The site on this metal-binding protein from Paracoccaceae posed a mixed chemical problem. Arginine, histidine and acidic side chains lay beside aromatic and aliphatic ones, so a nanobody had to cover nonpolar surface without stranding polar groups away from water. All structures and binding changes described here were computed, not observed.

Target sequence: MDEKVQDMTRVIICDTCAAAGEAPQGEAFAQALRQRVGEDVSVETTSCMNQCDTPISLALREEGKDIYLFHSVDPAQDLDDTLALIELYRGLQGGTIEDARPAGRLRHCLTARVPC

Starting nanobody: EVQLVESGGGLVQAGGSLRLFCAASGFTFSDAYMAWLRQAPGKRREWVADIYSDGEAYYADSVKDRFTISRDNAKNTVSLQMNSLKPEDTAIYFCAREKTWTFASTEDVDESYDYWGQGTQVTVSS

Folding the sequences together gives this model.
């Protein structure tokens, strides 16, 4: 059923962390992304990625590519930049994003890059 | 020879305002991506704001809505308007030119920039 996950771009969003006094926005953000991405991109949610001080956490992974973890992704301002970031990652021929200019503000939200 | 010279630093009371300037020479300024960074005592240098060649600007969360970066390509200057200053804004502020278009390094922010000014001190008293 989900055989494609091993060779697909996976977008993983924390759905439990929120700024103090606010409701979590991860599931709604994931739905907004799902409506905009193609069938070759899987958007998933998870309950914790240990960045609850800087919500929302988002990770990108795909076989043969580096893993990227981001902090402070803001659904109100970053939807278009997140879509651009997903397209950059999806289009990689493997390895590392060399030009992150389309990701706008998210260029400054990287927590970790894990080499493949 | 590339040069970046900051000015406008000083002592200001909390809640006050200050405007920093960076004069650039030795390169085609209108093509460059420029940034302000700061280093507080005992801390690593951190990114504050950047401005792309087309004027699009981005800000660290700690200064968003209080600081405004701008550029004047006719004068080859970058400015940083700092409002509602807090004691934690106390730092040496550096003007820098961006050298790469990758993600900012969390380990060594300095690797994203190829030229730096000498810095200007901003001190915010309570």
């Amino acid at each position: 059923m989900d055989e494609k996950v091993q060779d697909m771009t996976r977008v993983i969003i924390c759905d439990t962390c929120a700024a103090a006094g606010e409701a979590p926005q991860g599931e709604a953000f994931a739905q907004a992304l799902r409506q905009r991405v193609g069938e070759d991109v899987s958007v998933e949610t998870t309950s914790c990625m240990n960045q609850c001080d800087t919500p929302i956490s988002l990770a990108l992974r795909e076989e043969g590519k580096d893993i990227y973890l981001f902090h402070s992704v803001d659904p109100a301002q970053d939807l278009d930049d997140t879509l651009a970031l997903i397209e950059l990652y999806r289009g990689l021929q493997g390895g590392t994003i060399e030009d992150a200019r389309p990701a706008g503000r998210l260029r400054h939200c990287l927590t970790a890059r894990v080499p493949c | 020879e590339v040069q970046l010279v900051e000015s406008g630093g000083g002592l200001v009371q909390a809640g006050g305002s200050l405007r920093l300037f960076c004069a650039a020479s030795g390169f085609t300024f209108s093509d460059a991506y420029m940034a302000w960074l700061r280093q507080a005592p005992g801390k690593r240098r951190e990114w504050v704001a950047d401005i792309y060649s087309d004027g699009e600007a981005y800000y660290a969360d700690s200064v968003k809505d209080r600081f405004t970066i701008s550029r004047d390509n006719a004068k080859n200057t970058v400015s940083l308007q700092m409002n509602s200053l807090k004691p934690e804004d106390t730092a040496i502020y550096f003007c820098a030119r961006e050298k790469t278009w990758t993600f900012a390094s969390t380990e060594d922010v300095d690797e994203s920039y190829d030229y730096w000014g000498q810095g200007t001190q901003v001190t915010v008293s309570s």

Residues were numbered sequentially along each chain, not by an antibody scheme. Initially, binder F103 in the CDR3 loop sat in a pocket formed by target Y68, F70, L85, I97, A100, L106, R107 and L110. Each variant was made from and compared with the working design, the best found up to that point.

The variant combining D50P in CDR2 with E98S and T102Y in CDR3 was predicted to be unfavorable for binding. Binder D50 had hydrogen-bonded to target H108, binder E98 had formed a salt bridge with target R107, and binder T102 had contacted target E98 and R107. No reliable pose emerged, but removing two carboxylates near an arginine was plausibly costly.

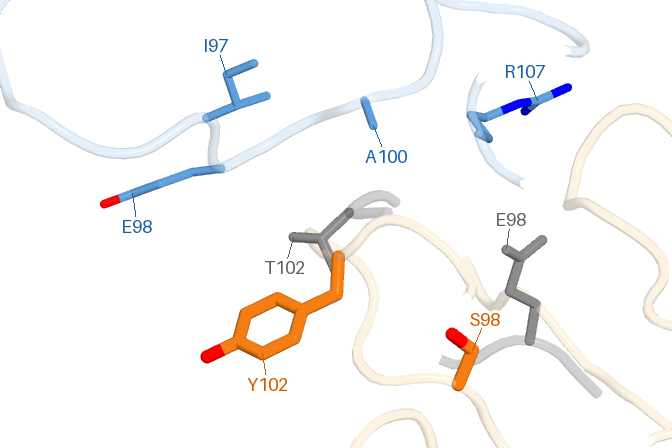
T102Y and E98S near target I97, E98, A100 and R107, with old side chains gray, new ones orange and target residues blue. Only one of the repeated predictions is pictured each time, with dashes for its possible hydrogen bonds; the discussion ignores those that don't recur across predictions.

Our calculations indicated that T100P in CDR3 was neutral toward complex formation. The threonine had only grazed target R107, whereas proline made a backbone hydrogen bond to it and rested against target R101. Binder W101 and T102 lost their packing on target R101 and E98, respectively, perhaps cancelling the gain.

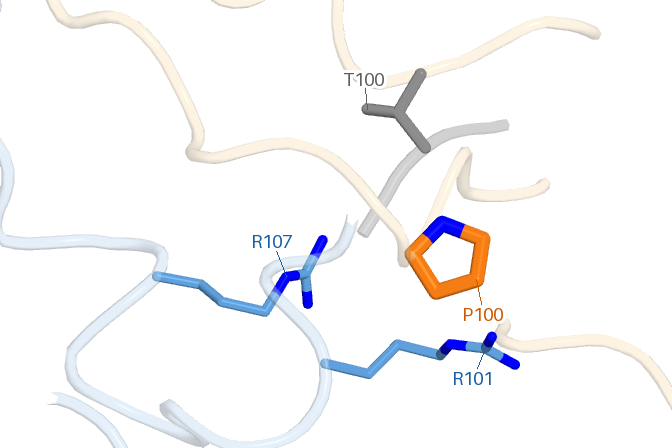
T100P near target R101 and R107, with the old binder laid onto the new pose.

When T100V was applied instead, binding was expected to persist unchanged. Valine, similar to threonine in shape, also scarcely reached target R107, suggesting that the hydroxyl contributed little.

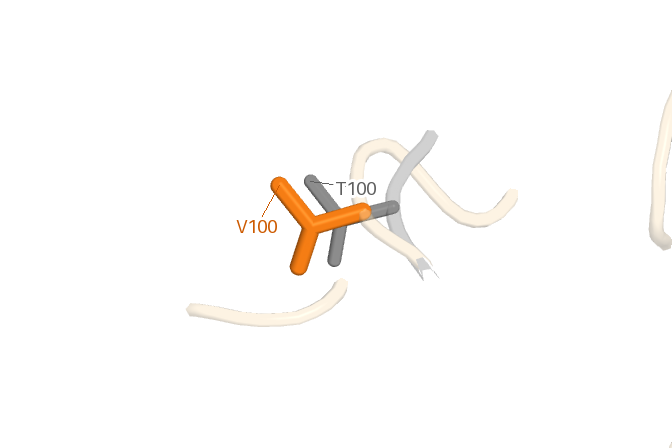
T100V, with no target residue close enough to be drawn.

With A104T in CDR3, the modelled interaction was undisturbed. Threonine kept alanine's main-chain hydrogen bond to target R107 and its packing against target H108, and added a hydrogen bond to that histidine. The new bond may only have repaid the cost of shedding water.

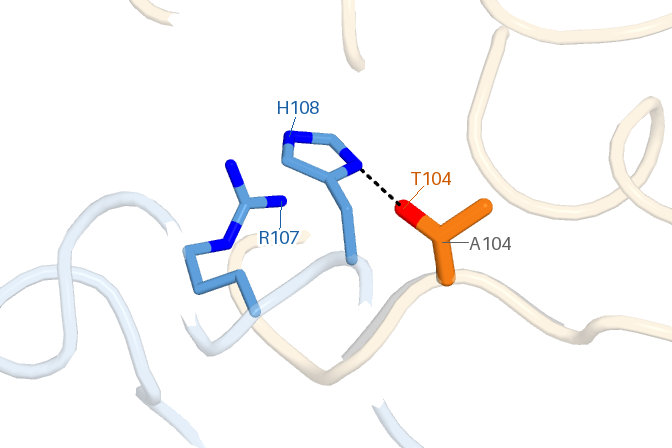
A104T beside target R107 and H108.

For D50T and Y52A in CDR2, together with E98Y, the predicted effect on binding was unfavorable. The original residues had supplied a hydrogen bond to target H108 and both a hydrogen bond and a salt bridge to target R107. The variant could not be placed reliably, so disruption of this polar network remained an inference.

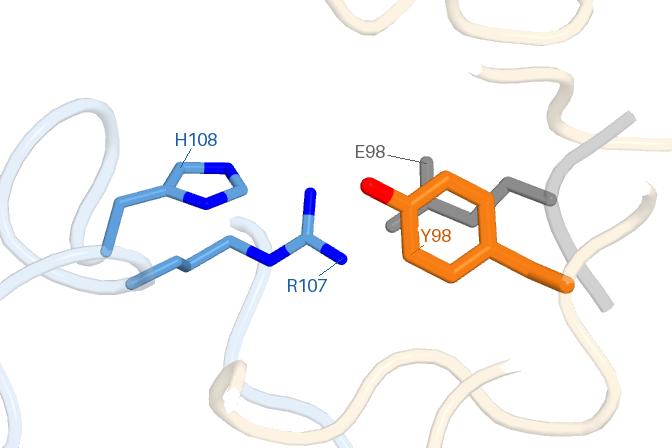
E98Y near target R107 and H108.

Calculations on W101Q in CDR3 indicated no clear effect on complex formation. Glutamine retained the main-chain hydrogen bond to target A100 but lost tryptophan's packing on target D99 and R101 and its backbone bond to target R107. Binder Y52 also lost its bond to target R107, and binder T102 its packing on target E98. The contacts did not explain why these losses were tolerated.

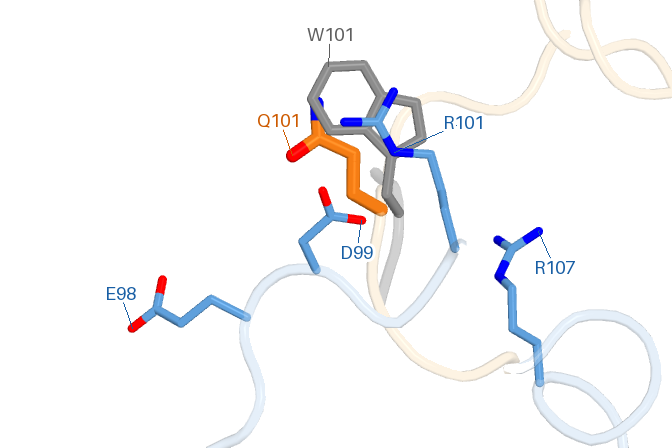
W101Q near target E98, D99, R101 and R107.

When D50H, W101Q and F103H were applied together, binding was expected to weaken. No dependable pose was obtained. Because W101Q alone had been neutral, the likelier causes were the replacement of the aspartate bonded to target H108, the more polar ring at the pocket-filling position, or both.

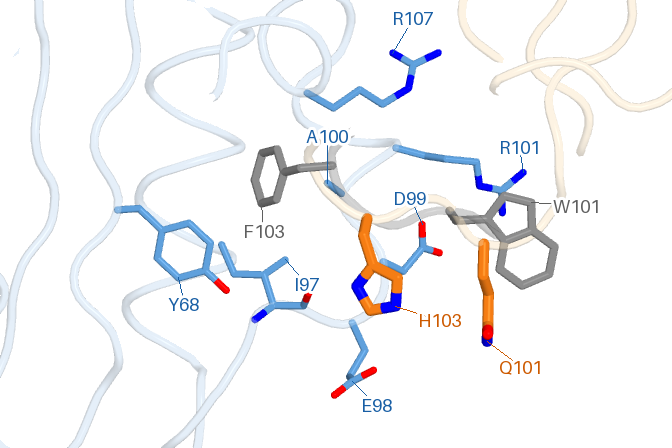
F103H and W101Q near target Y68, I97, E98, D99, A100, R101 and R107.

Following W101Y, the computed interaction was essentially unaltered. Tyrosine preserved the packing on target D99 and R101 and the main-chain bond to target A100, though not the backbone bond to target R107. A smaller aromatic ring apparently sufficed.

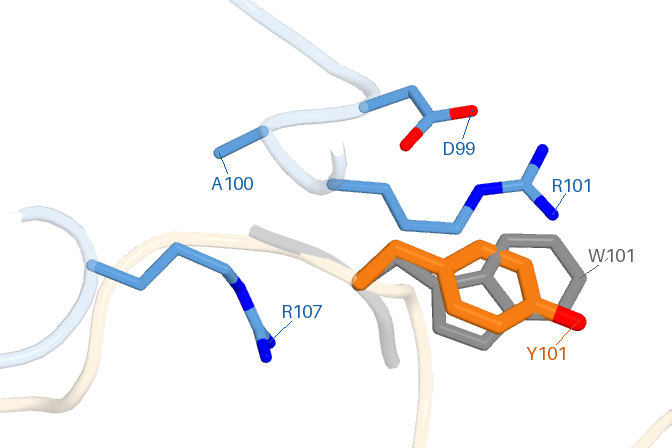
W101Y near target D99, A100, R101 and R107.

The variant carrying D50N and Y58N in CDR2, with A104M, was predicted to be neutral for binding. Binder N50 lost the hydrogen bond to target H108, and binder N58 only brushed target G104, where tyrosine had packed. Methionine kept the main-chain bond to target R107 and lay against both that residue and target H108, possibly compensating. The starting nanobody remained the working design.

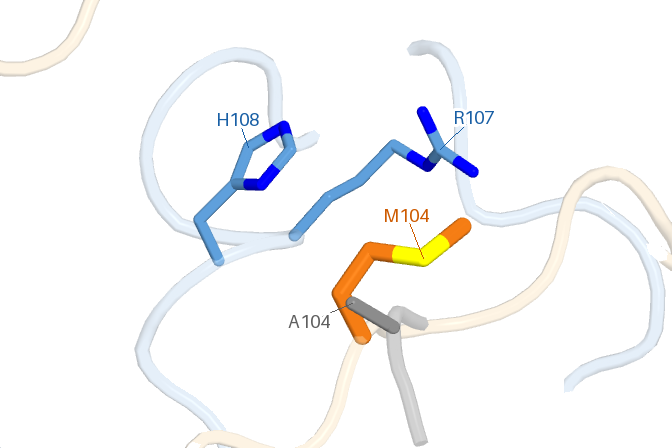
A104M beside target R107 and H108.

Our calculations indicated that Y58F, with K99G and W101H in CDR3, favored complex formation, and all three entered the working design. Binder F58 extended its packing from target G104 to R105, while binder H101 kept the contacts with target D99, A100 and R101 but not the backbone bond to R107. Binder position 99 made no steady contact before or after. Broader packing, greater loop freedom or less positive charge near the target's arginines might have helped, but no substitution was tested alone.

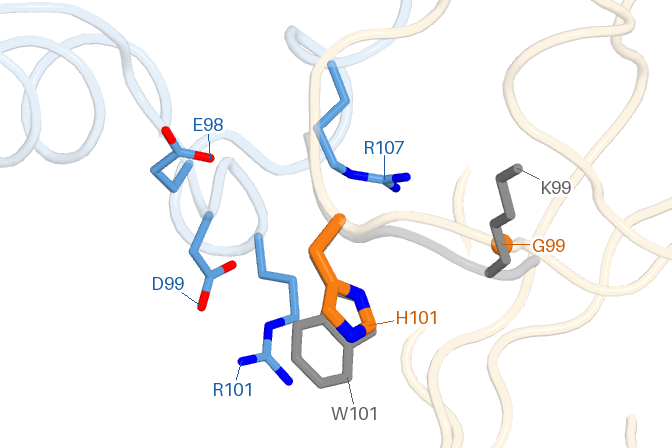
W101H and K99G near target E98, D99, R101 and R107.

When D50W, T102Y and F103W were introduced, binding was expected to weaken greatly. In the working design, binder D50 had paired with target R107 as well as H108, binder T102 had skimmed target I97, E98 and A100, and binder F103 had filled the pocket. Three larger side chains may have overcrowded the site, although there was no trustworthy pose to check this against.

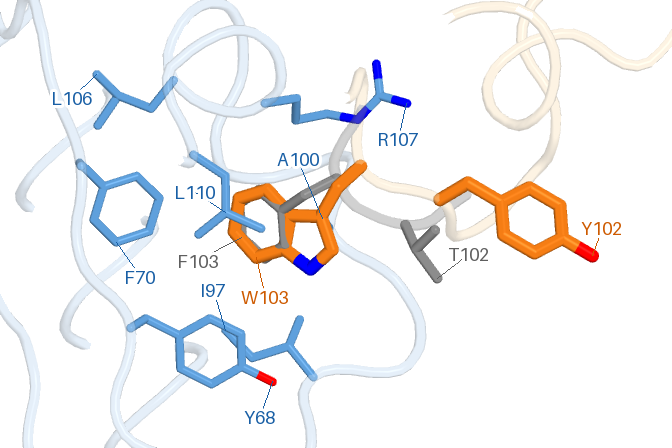
F103W and T102Y near target Y68, F70, I97, A100, L106, R107 and L110.

Due to T106P in CDR3, the predicted interaction was reinforced, and the substitution was kept. Threonine had hardly reached target L110 and T111, whereas proline packed against L110, although binder A104 no longer packed on target H108. The nonpolar ring probably suited the leucine and may also have stiffened the loop.

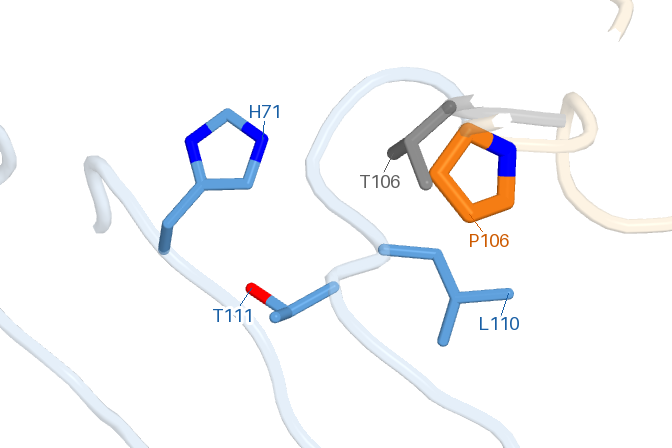
T106P near target H71, L110 and T111.

For Y33L in CDR1, combined with D50L and P106L, the predicted effect was strongly unfavorable. The substitutions removed an aromatic ring lying on target R101, a carboxylate bonded to target R107 and H108, and the proline beside target L110. With no reliable pose and three simultaneous changes, the loss could not be apportioned.

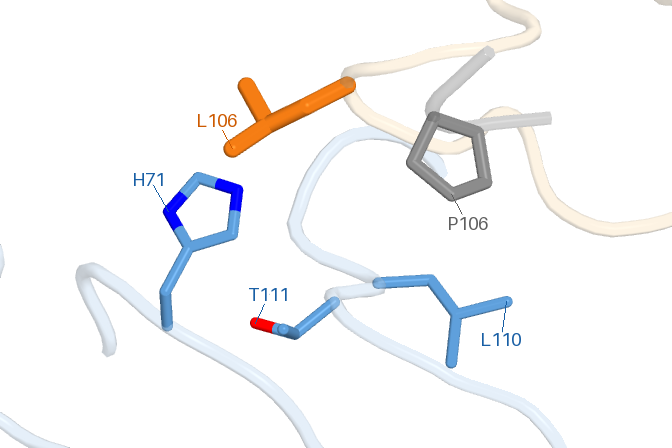
P106L near target H71, L110 and T111.

Calculations on D50Q, with T102M and E107D in CDR3, indicated more favorable complex formation, and all three were carried forward. Binder Q50 gave up the salt bridge to target R107 but still hydrogen-bonded to target H108. Binder M102 maintained the packing on target E98, and both it and binder H101 gained backbone hydrogen bonds to target R107. Binder position 107 had no steady contact in either form. Better seating of the loop around the arginine was one possible explanation.

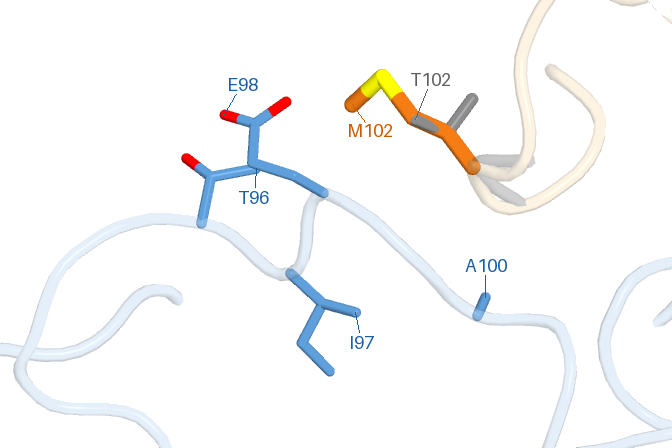
T102M near target T96, I97, E98 and A100.

When F103I was applied alone, binding was expected to weaken sharply. The nanobody adopted a different pose, in which isoleucine lay against target H108 and formed main-chain hydrogen bonds with target R107, C109 and L110. The pocket packing was lost, suggesting that a smaller, branched side chain could not replace the flat ring despite being hydrophobic.

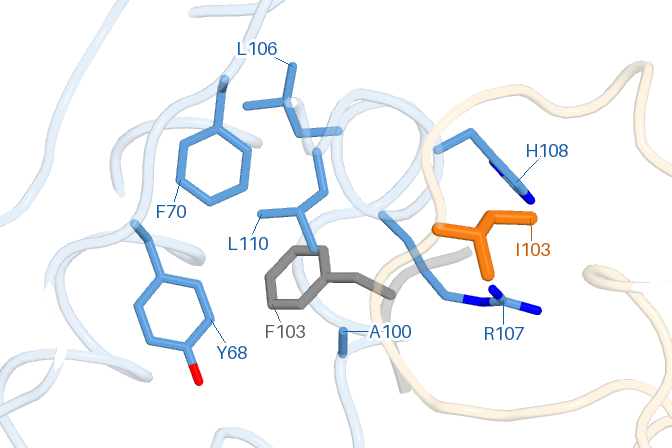
F103I near target Y68, F70, A100, L106, R107, H108 and L110.

The best design overall carried D50Q, Y58F, K99G, W101H, T102M, T106P and E107D. It was predicted to bind far better than the starting nanobody, and its interface was modelled with confidence.

Final nanobody: EVQLVESGGGLVQAGGSLRLFCAASGFTFSDAYMAWLRQAPGKRREWVAQIYSDGEAFYADSVKDRFTISRDNAKNTVSLQMNSLKPEDTAIYFCAREGTHMFASPDDVDESYDYWGQGTQVTVSS

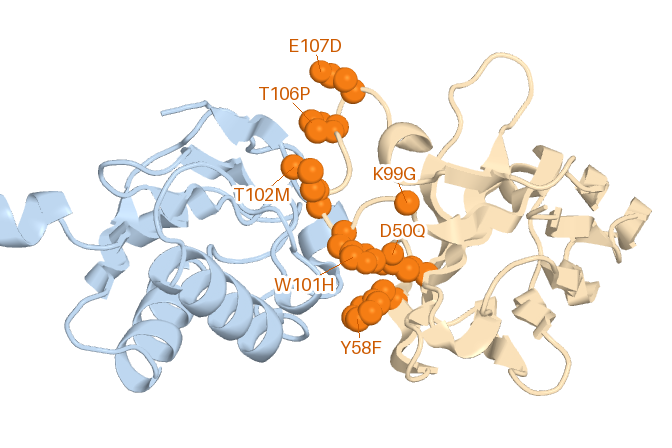
The final complex, with the target pale blue, the binder pale orange and side chains that differ from the start shown as orange spheres.

Taken together, the predictions favored phenylalanine at binder position 103 to fill the nonpolar pocket, with polar partners around target R107: binder E98, Y52 and the CDR3 backbone. Binder position 50, facing target H108, accepted aspartate, asparagine or glutamine. Around this core, the preferred design set binder Y33 against target R101, binder W47 against target H108, binder F58 and D61 against target R105, and binder P106 against target L110 and T111. Only the proline was shown to improve predicted binding as a single substitution. Binder positions 100, 101 and 104 tolerated several side chains.

The clearest change to avoid was isoleucine at binder position 103. The predictions also disfavored every variant that put histidine or tryptophan there, replaced binder Y33, Y52 or E98, introduced T102Y or P106L, or placed proline, threonine, histidine, tryptophan or leucine at binder position 50, although these were tested only in combination.